Side-chain substitutions in a nanobody against a bacterial ferredoxin domain

The target was a bacterial protein containing a 2Fe-2S ferredoxin-type domain. The site was a patch of loops and neighboring strands.

Target sequence: MNGQGKQNAYIAMTQMTDGSIIVELARSGLTLTVPPGESILDAVRAAGIAATSNCEQGTCGACEVTVLAGVPDHFDAVLSPKDRAAGKTMMICCSGALSERLVLDL

Starting nanobody: QVQLQESGGGLVQPGGSLRLSCAASGSPISKFDVGWYRQPPGKQREWVATINPGGNTRYADSVKGRFAISRDNAKNTVYLQMNDLKPEDTAVYYCNALARYSESWGQGTQVTVSS

A model of the two together, with the target as the first chain:
């Protein structure tokens, strides 16, 4: 049981209300809001930042990016269970966030 | 929920040192990705450094080699040791704690580096 076990208005207002996450690009100095249904890769490219990809299905590893802060929500088929738990990298073509913010080395 | 309070800011000459503290209450600080961010005058807040629950540290290129982030779990506190300070390090410094479905910010502490 997670404390109260239910949402209330205060808890809902302290998170992104539509399920969006904040992605901070540390090298570029940009901060993006990534809405539900949009990949981090697509949002990064829409902001004009070059990002490598190939399969975009999470199976080849080409979209791997270093995570500087935050907790990824991994949906790739590349990383080991140990590497997923460590949260040091993520596949931005298919994975999201469990934290409200990610800081990426882009 | 975790509450964060920064301290240790102040006025310092170029080349000097300061140590910032981020004291946590309400939850163990070791459960979070704890980071320092800064907002220079008239500019956007930018990431500076992070220490994760496993103790791994990351730094922005602009501070690497000069700043060191550390954690004291017994005091429930994260520190930022800032050495060889430069005028461009002048900013309000914020502590941030990230975990699953959770983000908390402190209110900030001013660091001014003036010749």
């Amino acid at each position: 049981m997670n404390g109260q076990g239910k949402q209330n208005a205060y808890i809902a207002m302290t998170q992104m209300t539509d399920g969006s996450i904040i992605v901070e690009l540390a090298r570029s100095g940009l901060t993006l809001t990534v809405p539900p249904g949009e990949s981090i890769l697509d949002a990064v490219r829409a902001a004009g930042i070059a990002a490598t990809s190939n399969c975009e299905q999470g199976t080849c590893g080409a979209c791997e990016v270093t995570v500087l802060a935050g907790v990824p929500d991994h949906f790739d088929a590349v990383l080991s269970p140990k590497d997923r738990a460590a949260g040091k990298t993520m596949m931005i073509c298919c994975s999201g966030a469990l934290s409200e913010r990610l800081v990426l080395d882009l | 929920q975790v509450q964060l309070q920064e301290s240790g800011g102040g006025l310092v000459q170029p080349g000097g040192s300061l140590r910032l503290s981020c004291a946590a209450s309400g939850s163990p600080i070791s459960k979070f990705d704890v980071g320092w961010y800064r907002q220079p005058p008239g500019k956007q807040r930018e990431w500076v450094a992070t220490i994760n629950p496993g103790g791994n540290t990351r730094y922005a290129d602009s501070v690497k080699g000069r700043f060191a982030i550390s954690r004291d779990n017994a005091k429930n506190t994260v520190y930022l040791q800032m050495n060889d300070l430069k005028p461009e390090d002048t900013a309000v410094y914020y502590c941030n704690a990230l975990a699953r479905y959770s983000e908390s910010w402190g209110q900030g502490t001013q660091v001014t580096v003036s010749s």

Numbering runs sequentially along each chain, without an antibody scheme. The starting binder lay against target residues L68 to G70 and L98 to R101, with its framework residue W47 also reaching A26 and V103. All structures and outcomes were computed, and none was checked by experiment.

Round 1 made the substitution L98V in the binder's CDR3, where leucine packed against target A69 and R101. Modeling suggested a large loss of affinity. No reliable pose emerged, perhaps because valine was too short to fill the same space.

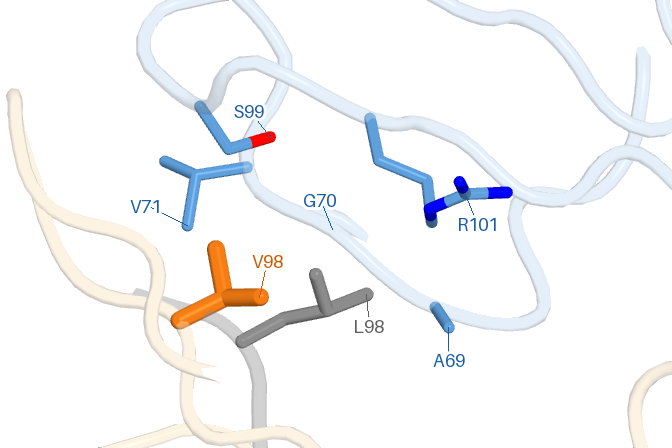
L98V near target A69, G70 and R101, with the old side chain gray, the new one orange and target residues blue. Each close-up shows one of several predicted models, with close polar atoms joined by dashes; the discussion ignores those that don't recur across predictions.

Round 2 tested E103L in CDR3. The glutamate lay against target E100, which shared its charge, and R101, with which it formed a salt bridge. Against the best design so far, the variant lost heavily on predicted affinity. Its placement was uncertain, but leucine could not have kept the salt bridge.

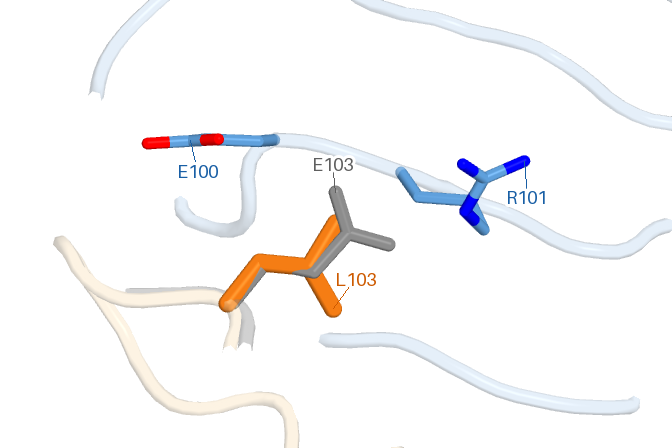
E103L overlaid on the earlier pose, near target E100 and R101.

Round 3 tried D33N in CDR1, where aspartate hydrogen-bonded to the backbone of target G70. The computed verdict was sharply reduced binding, without a dependable pose. Asparagine has nearly the same shape, so the charged carboxylate, a stronger hydrogen-bond acceptor, probably mattered.

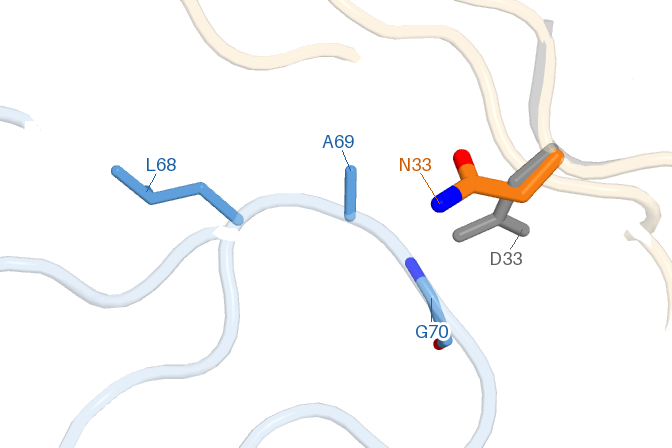
D33N overlaid on the earlier pose, near target L68, A69 and G70.

Round 4 introduced Y101P in CDR3, where the tyrosine shared a backbone hydrogen bond with target L98. The models indicated that much affinity was lost, and they left the pose unresolved. Proline lacks an amide hydrogen and restricts the backbone, so it may have distorted the loop.

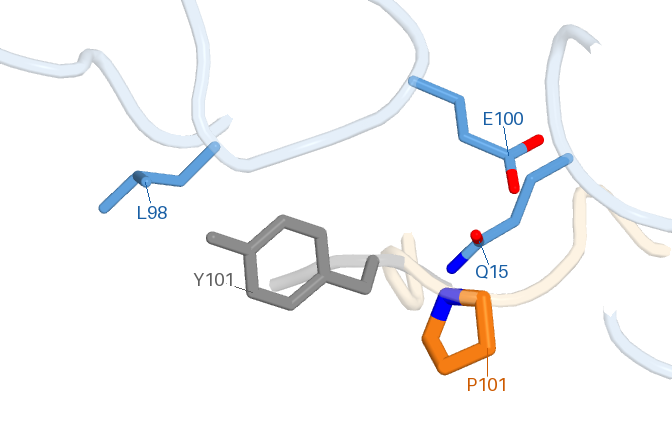
Y101P overlaid on the earlier pose, near target L98 and E100.

Round 5 combined R100Y and E103D in CDR3. The arginine rested on target L98, and the glutamate paired with target R101. This variant fell behind the best design so far in predicted affinity. With no trustworthy pose and two changes, the cause could not be assigned.

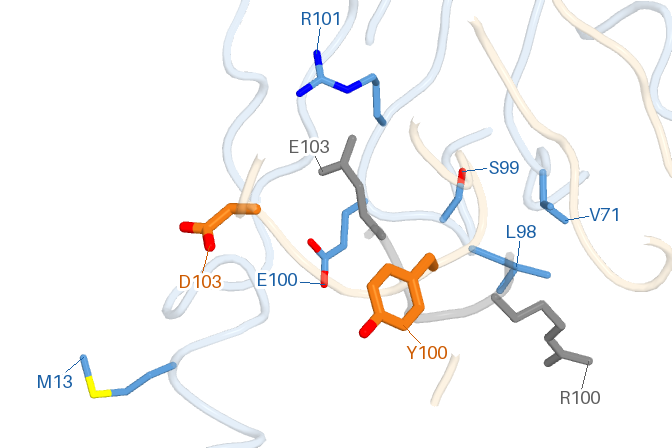
R100Y and E103D overlaid on the earlier pose, near target L98, E100 and R101.

Round 6 made A99D in CDR3, where alanine only grazed target V71, L98 and S99. Predicted binding was essentially unchanged. The binder adopted a different pose, with a backbone hydrogen bond from its D99 to target G70. The rearrangement apparently offered no net advantage, and alanine was retained.

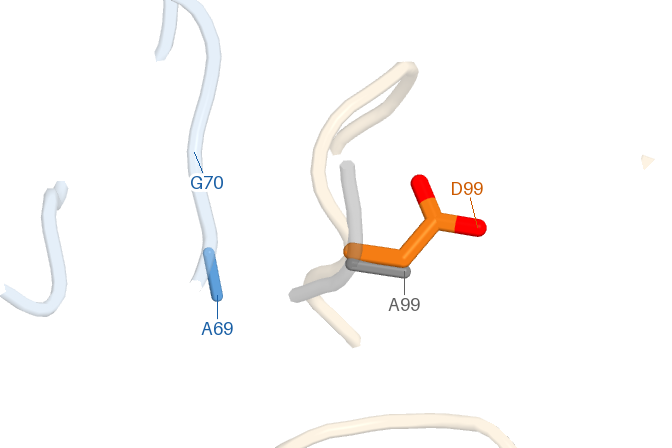
A99D near target A69 and G70, with the old binder overlaid on the new pose.

Round 7 paired D33V with R58Q, replacing the aspartate bonded to target G70 and a CDR2 arginine that lay against target L68. Modeling suggested a steep drop in affinity and gave no firm pose. Valine's side chain cannot hydrogen-bond, although either substitution could have been responsible.

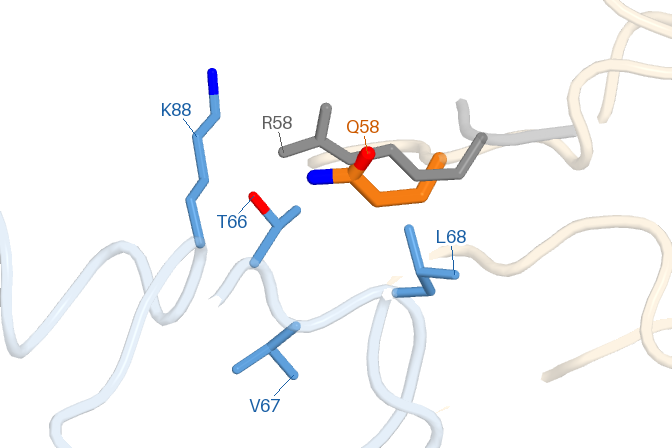
R58Q near target T66, V67, L68 and K88.

Round 8 tested L98A, again changing the binder leucine that contacted target A69 and R101. The variant trailed the best design so far by a wide margin in predicted affinity. It could not be placed reliably, and a lone methyl group presumably left a gap.

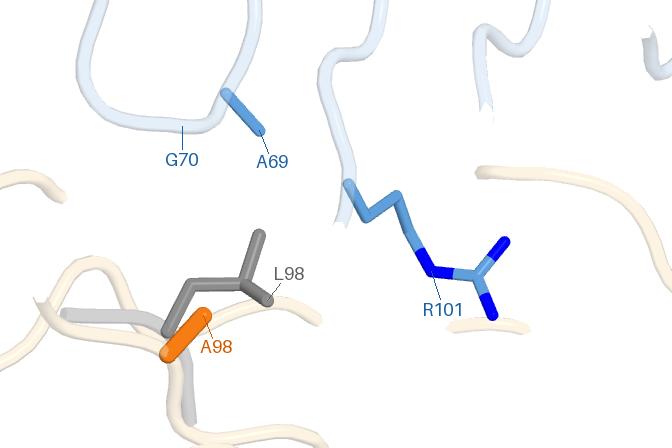
L98A overlaid on the earlier pose, near target A69, G70 and R101.

Round 9 replaced the same leucine through L98N. The computed verdict was reduced binding, though less severely than with valine or alanine. The pose remained uncertain. Asparagine roughly shares leucine's branching but is polar, which suggested that both shape and hydrophobicity counted.

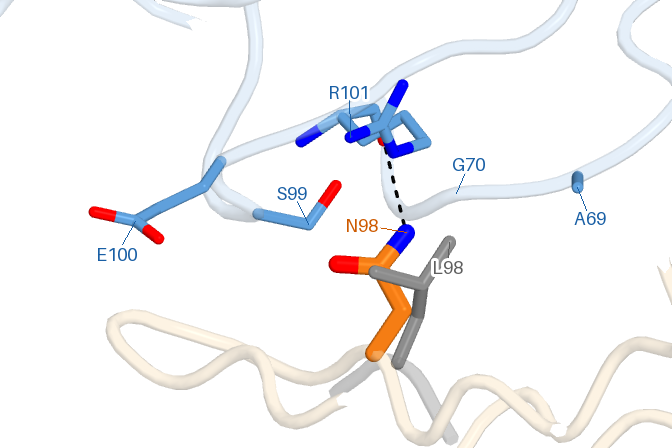
L98N near target A69, G70 and R101.

Round 10 tried A99V at the binder alanine that brushed target V71, L98 and S99. The binder was predicted to lose much of its affinity, and no convincing pose appeared. Since aspartate had been tolerated, size alone seemed an insufficient explanation; valine's branch next to the backbone may have strained the loop.

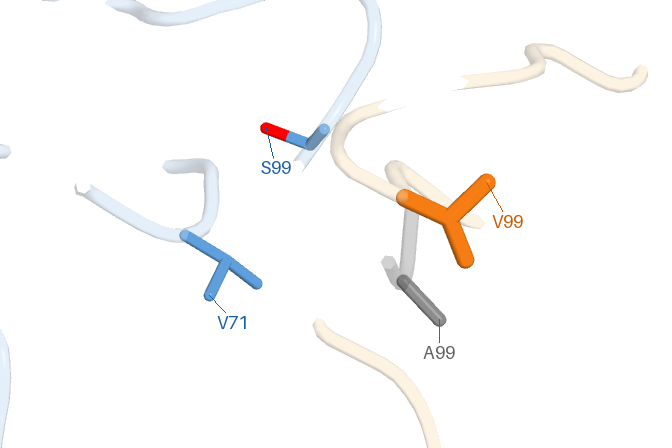
A99V overlaid on the earlier pose, near target V71 and S99.

Round 11 made L98W at the binder leucine lying against target A69 and R101. Compared with the best design so far, the variant lost badly on modeled affinity. Its position was undetermined, but the indole was plausibly too bulky for a space that suited leucine.

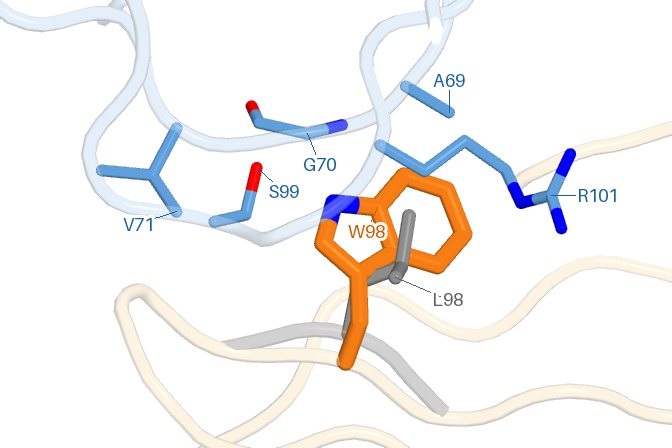
L98W overlaid on the earlier pose, near target A69, G70 and R101.

Round 12 tested D33L at the binder's hydrogen bond to target G70. The prediction was greatly reduced binding, with no settled pose. Like the earlier changes here, leucine removed the carboxylate, consistent with a need for a strong acceptor facing the target backbone.

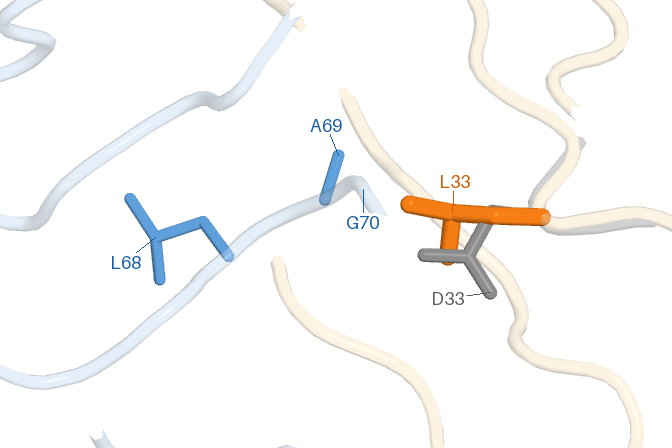
D33L overlaid on the earlier pose, near target L68, A69 and G70.

Round 13 introduced E103W at the binder glutamate paired with target R101. Modeling pointed to a large fall in affinity and yielded no credible pose. Tryptophan can stack against arginine, but here it apparently could not replace the charge pair.

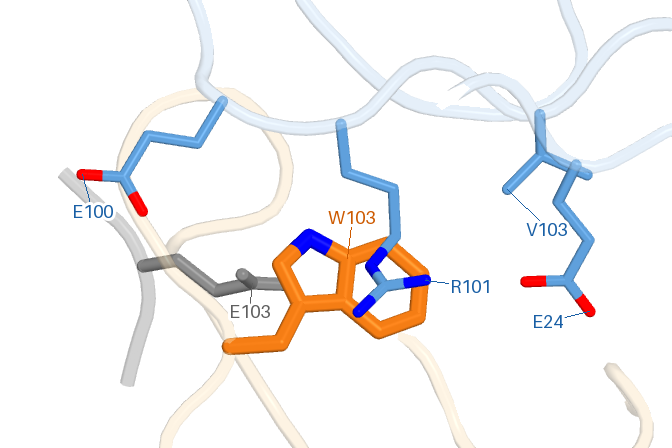
E103W overlaid on the earlier pose, near target E100 and R101.

Round 14 made R58H at the CDR2 arginine resting on target L68. The variant beat the best design so far on predicted affinity and was carried forward. Histidine still contacted L68, but the pose shifted and binder D33 gained packing against target A69. Binder W47 lost contact with target V103, binder T50 lost its packing on target A69, and binder Y101 lost its backbone bond to target L98. The compact ring may have allowed better seating, though these contacts did not clearly explain the gain.

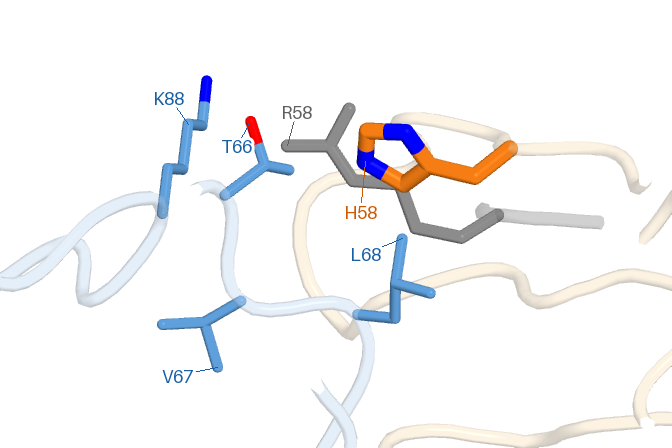
R58H near target T66, V67, L68 and K88.

Round 15 combined R100D and Y101F. The arginine lay against target L98, while the tyrosine now had no consistent target contact. The computed verdict was much weaker binding. Both new residues merely skimmed the target, although binder Y37 gained a hydrogen bond and packing with target E24, and binder H58 reached target T66. Losing the arginine's packing may have hurt, but the two substitutions were not separated.

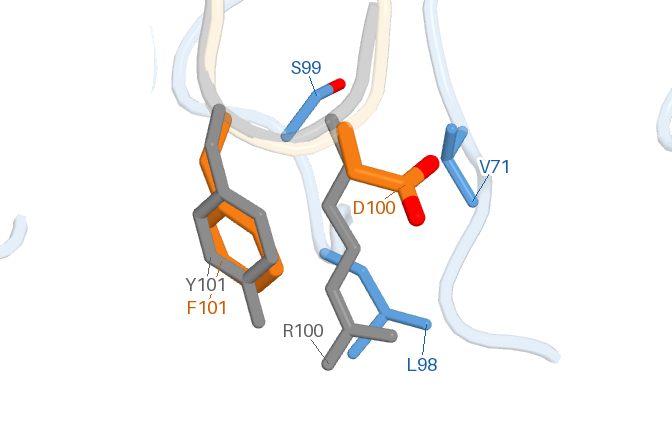
R100D and Y101F near target V71, L98 and S99.

Round 16 tested A99Y, where the binder alanine now lightly touched target V71 and S99. Modeling suggested a severe loss of affinity. The tyrosine found no stable partner. Binder Y37 engaged target E24, and binder Y101 replaced R100 against target L98, suggesting that the large ring had rearranged CDR3 unfavorably.

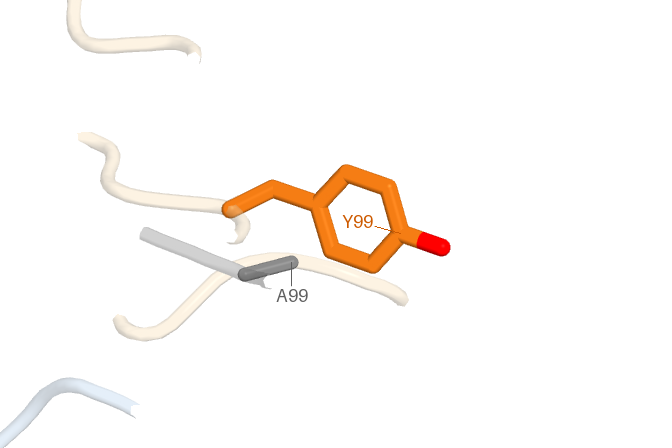
A99Y, with no target residue close enough to be drawn.

Round 17 tried E103D alone, shortening the binder residue that packed against and formed a salt bridge with target R101. The variant surpassed the best design so far in predicted affinity and was kept. Aspartate preserved the bridge without the packing, and binder Y37 settled against target E24. A shorter, less flexible acid may have held the charge pair more economically. This cast suspicion on R100Y in round 5, although that variant also lacked H58.

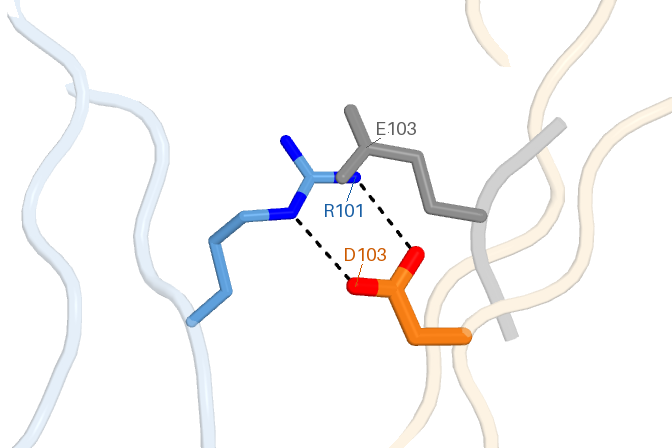
E103D near target R101.

Round 18 paired F32Y in CDR1 with N52Q in CDR2. The phenylalanine had no lasting target contact, and the asparagine only just reached target K88. The computed verdict was improved binding, and both were retained. Binder Y32 still made no consistent contact, whereas Q52 hydrogen-bonded to target K88 and the backbone of V67 and L68. Glutamine's extra reach offered a plausible explanation, but neither substitution was tested alone.

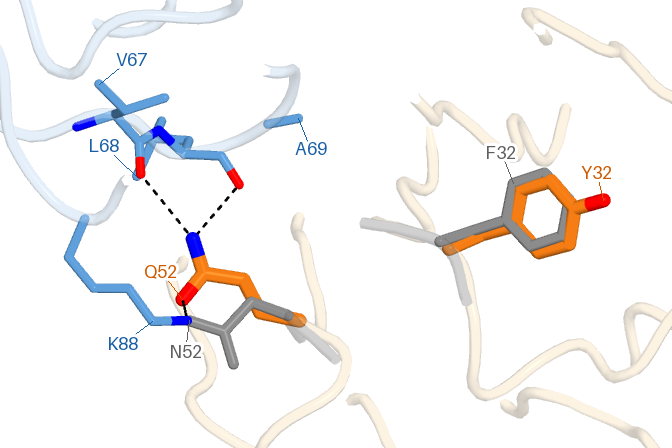
F32Y and N52Q near target V67, L68, A69 and K88.

Round 19 made D103N at the binder's salt bridge to target R101. The models indicated a loss of affinity, and aspartate stayed. Asparagine instead hydrogen-bonded to and packed against target E100. Because the shape hardly changed, the missing negative charge was the likely cause.

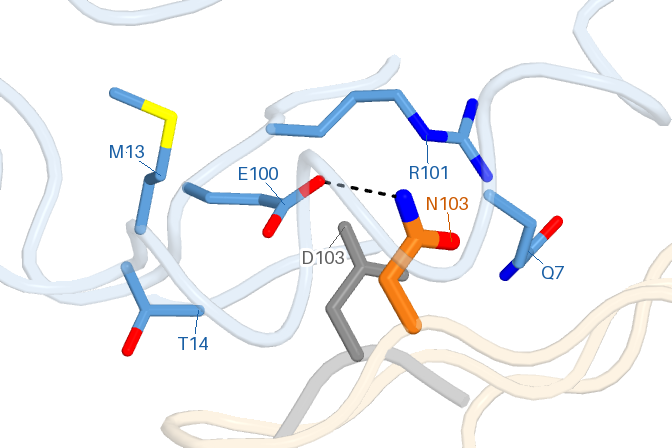
D103N near target E100 and R101.

The best design overall came from round 18 and carried F32Y, N52Q, R58H and E103D. Its predicted binding was far better than that of the starting nanobody, although the modeled interface was only moderately certain.

Final nanobody: QVQLQESGGGLVQPGGSLRLSCAASGSPISKYDVGWYRQPPGKQREWVATIQPGGNTHYADSVKGRFAISRDNAKNTVYLQMNDLKPEDTAVYYCNALARYSDSWGQGTQVTVSS

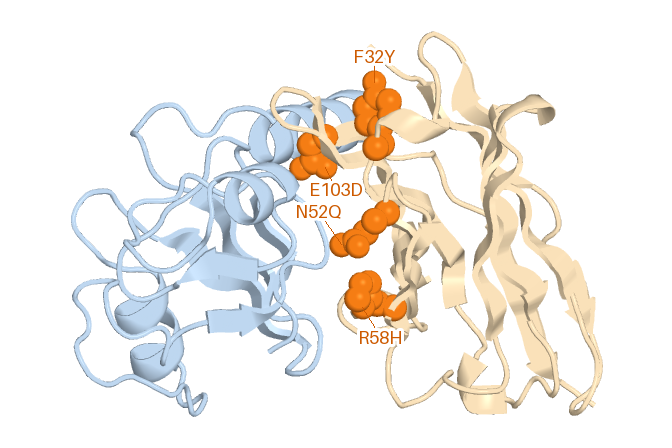
The final complex, with the target pale blue, the binder pale orange and side chains that differ from the start as orange spheres.

The predictions favored a binder that gripped the target's V67 to G70 loop while pairing with target R101. At the loop, they preferred aspartate at binder position 33 for the G70 backbone, histidine at 58 against L68, and glutamine at 52, tested only alongside Y32, for the backbone and K88. At target R101, they preferred an acid at binder position 103, with aspartate ahead of glutamate. Leucine at binder position 98 bridged the two regions and outperformed every replacement tried.

Supporting contacts in the final model came from binder R100 on target L98, W47 on target A26 and L68, Y37 with target E24 and R101, N96 with target R101, and D61 with target R27, though none was tested individually. The predictions argued against neutralizing binder position 33 or 103, changing the size or polarity of the leucine at 98, placing valine or tyrosine at 99, or putting proline at 101. They also disfavored both paired substitutions that removed binder R100.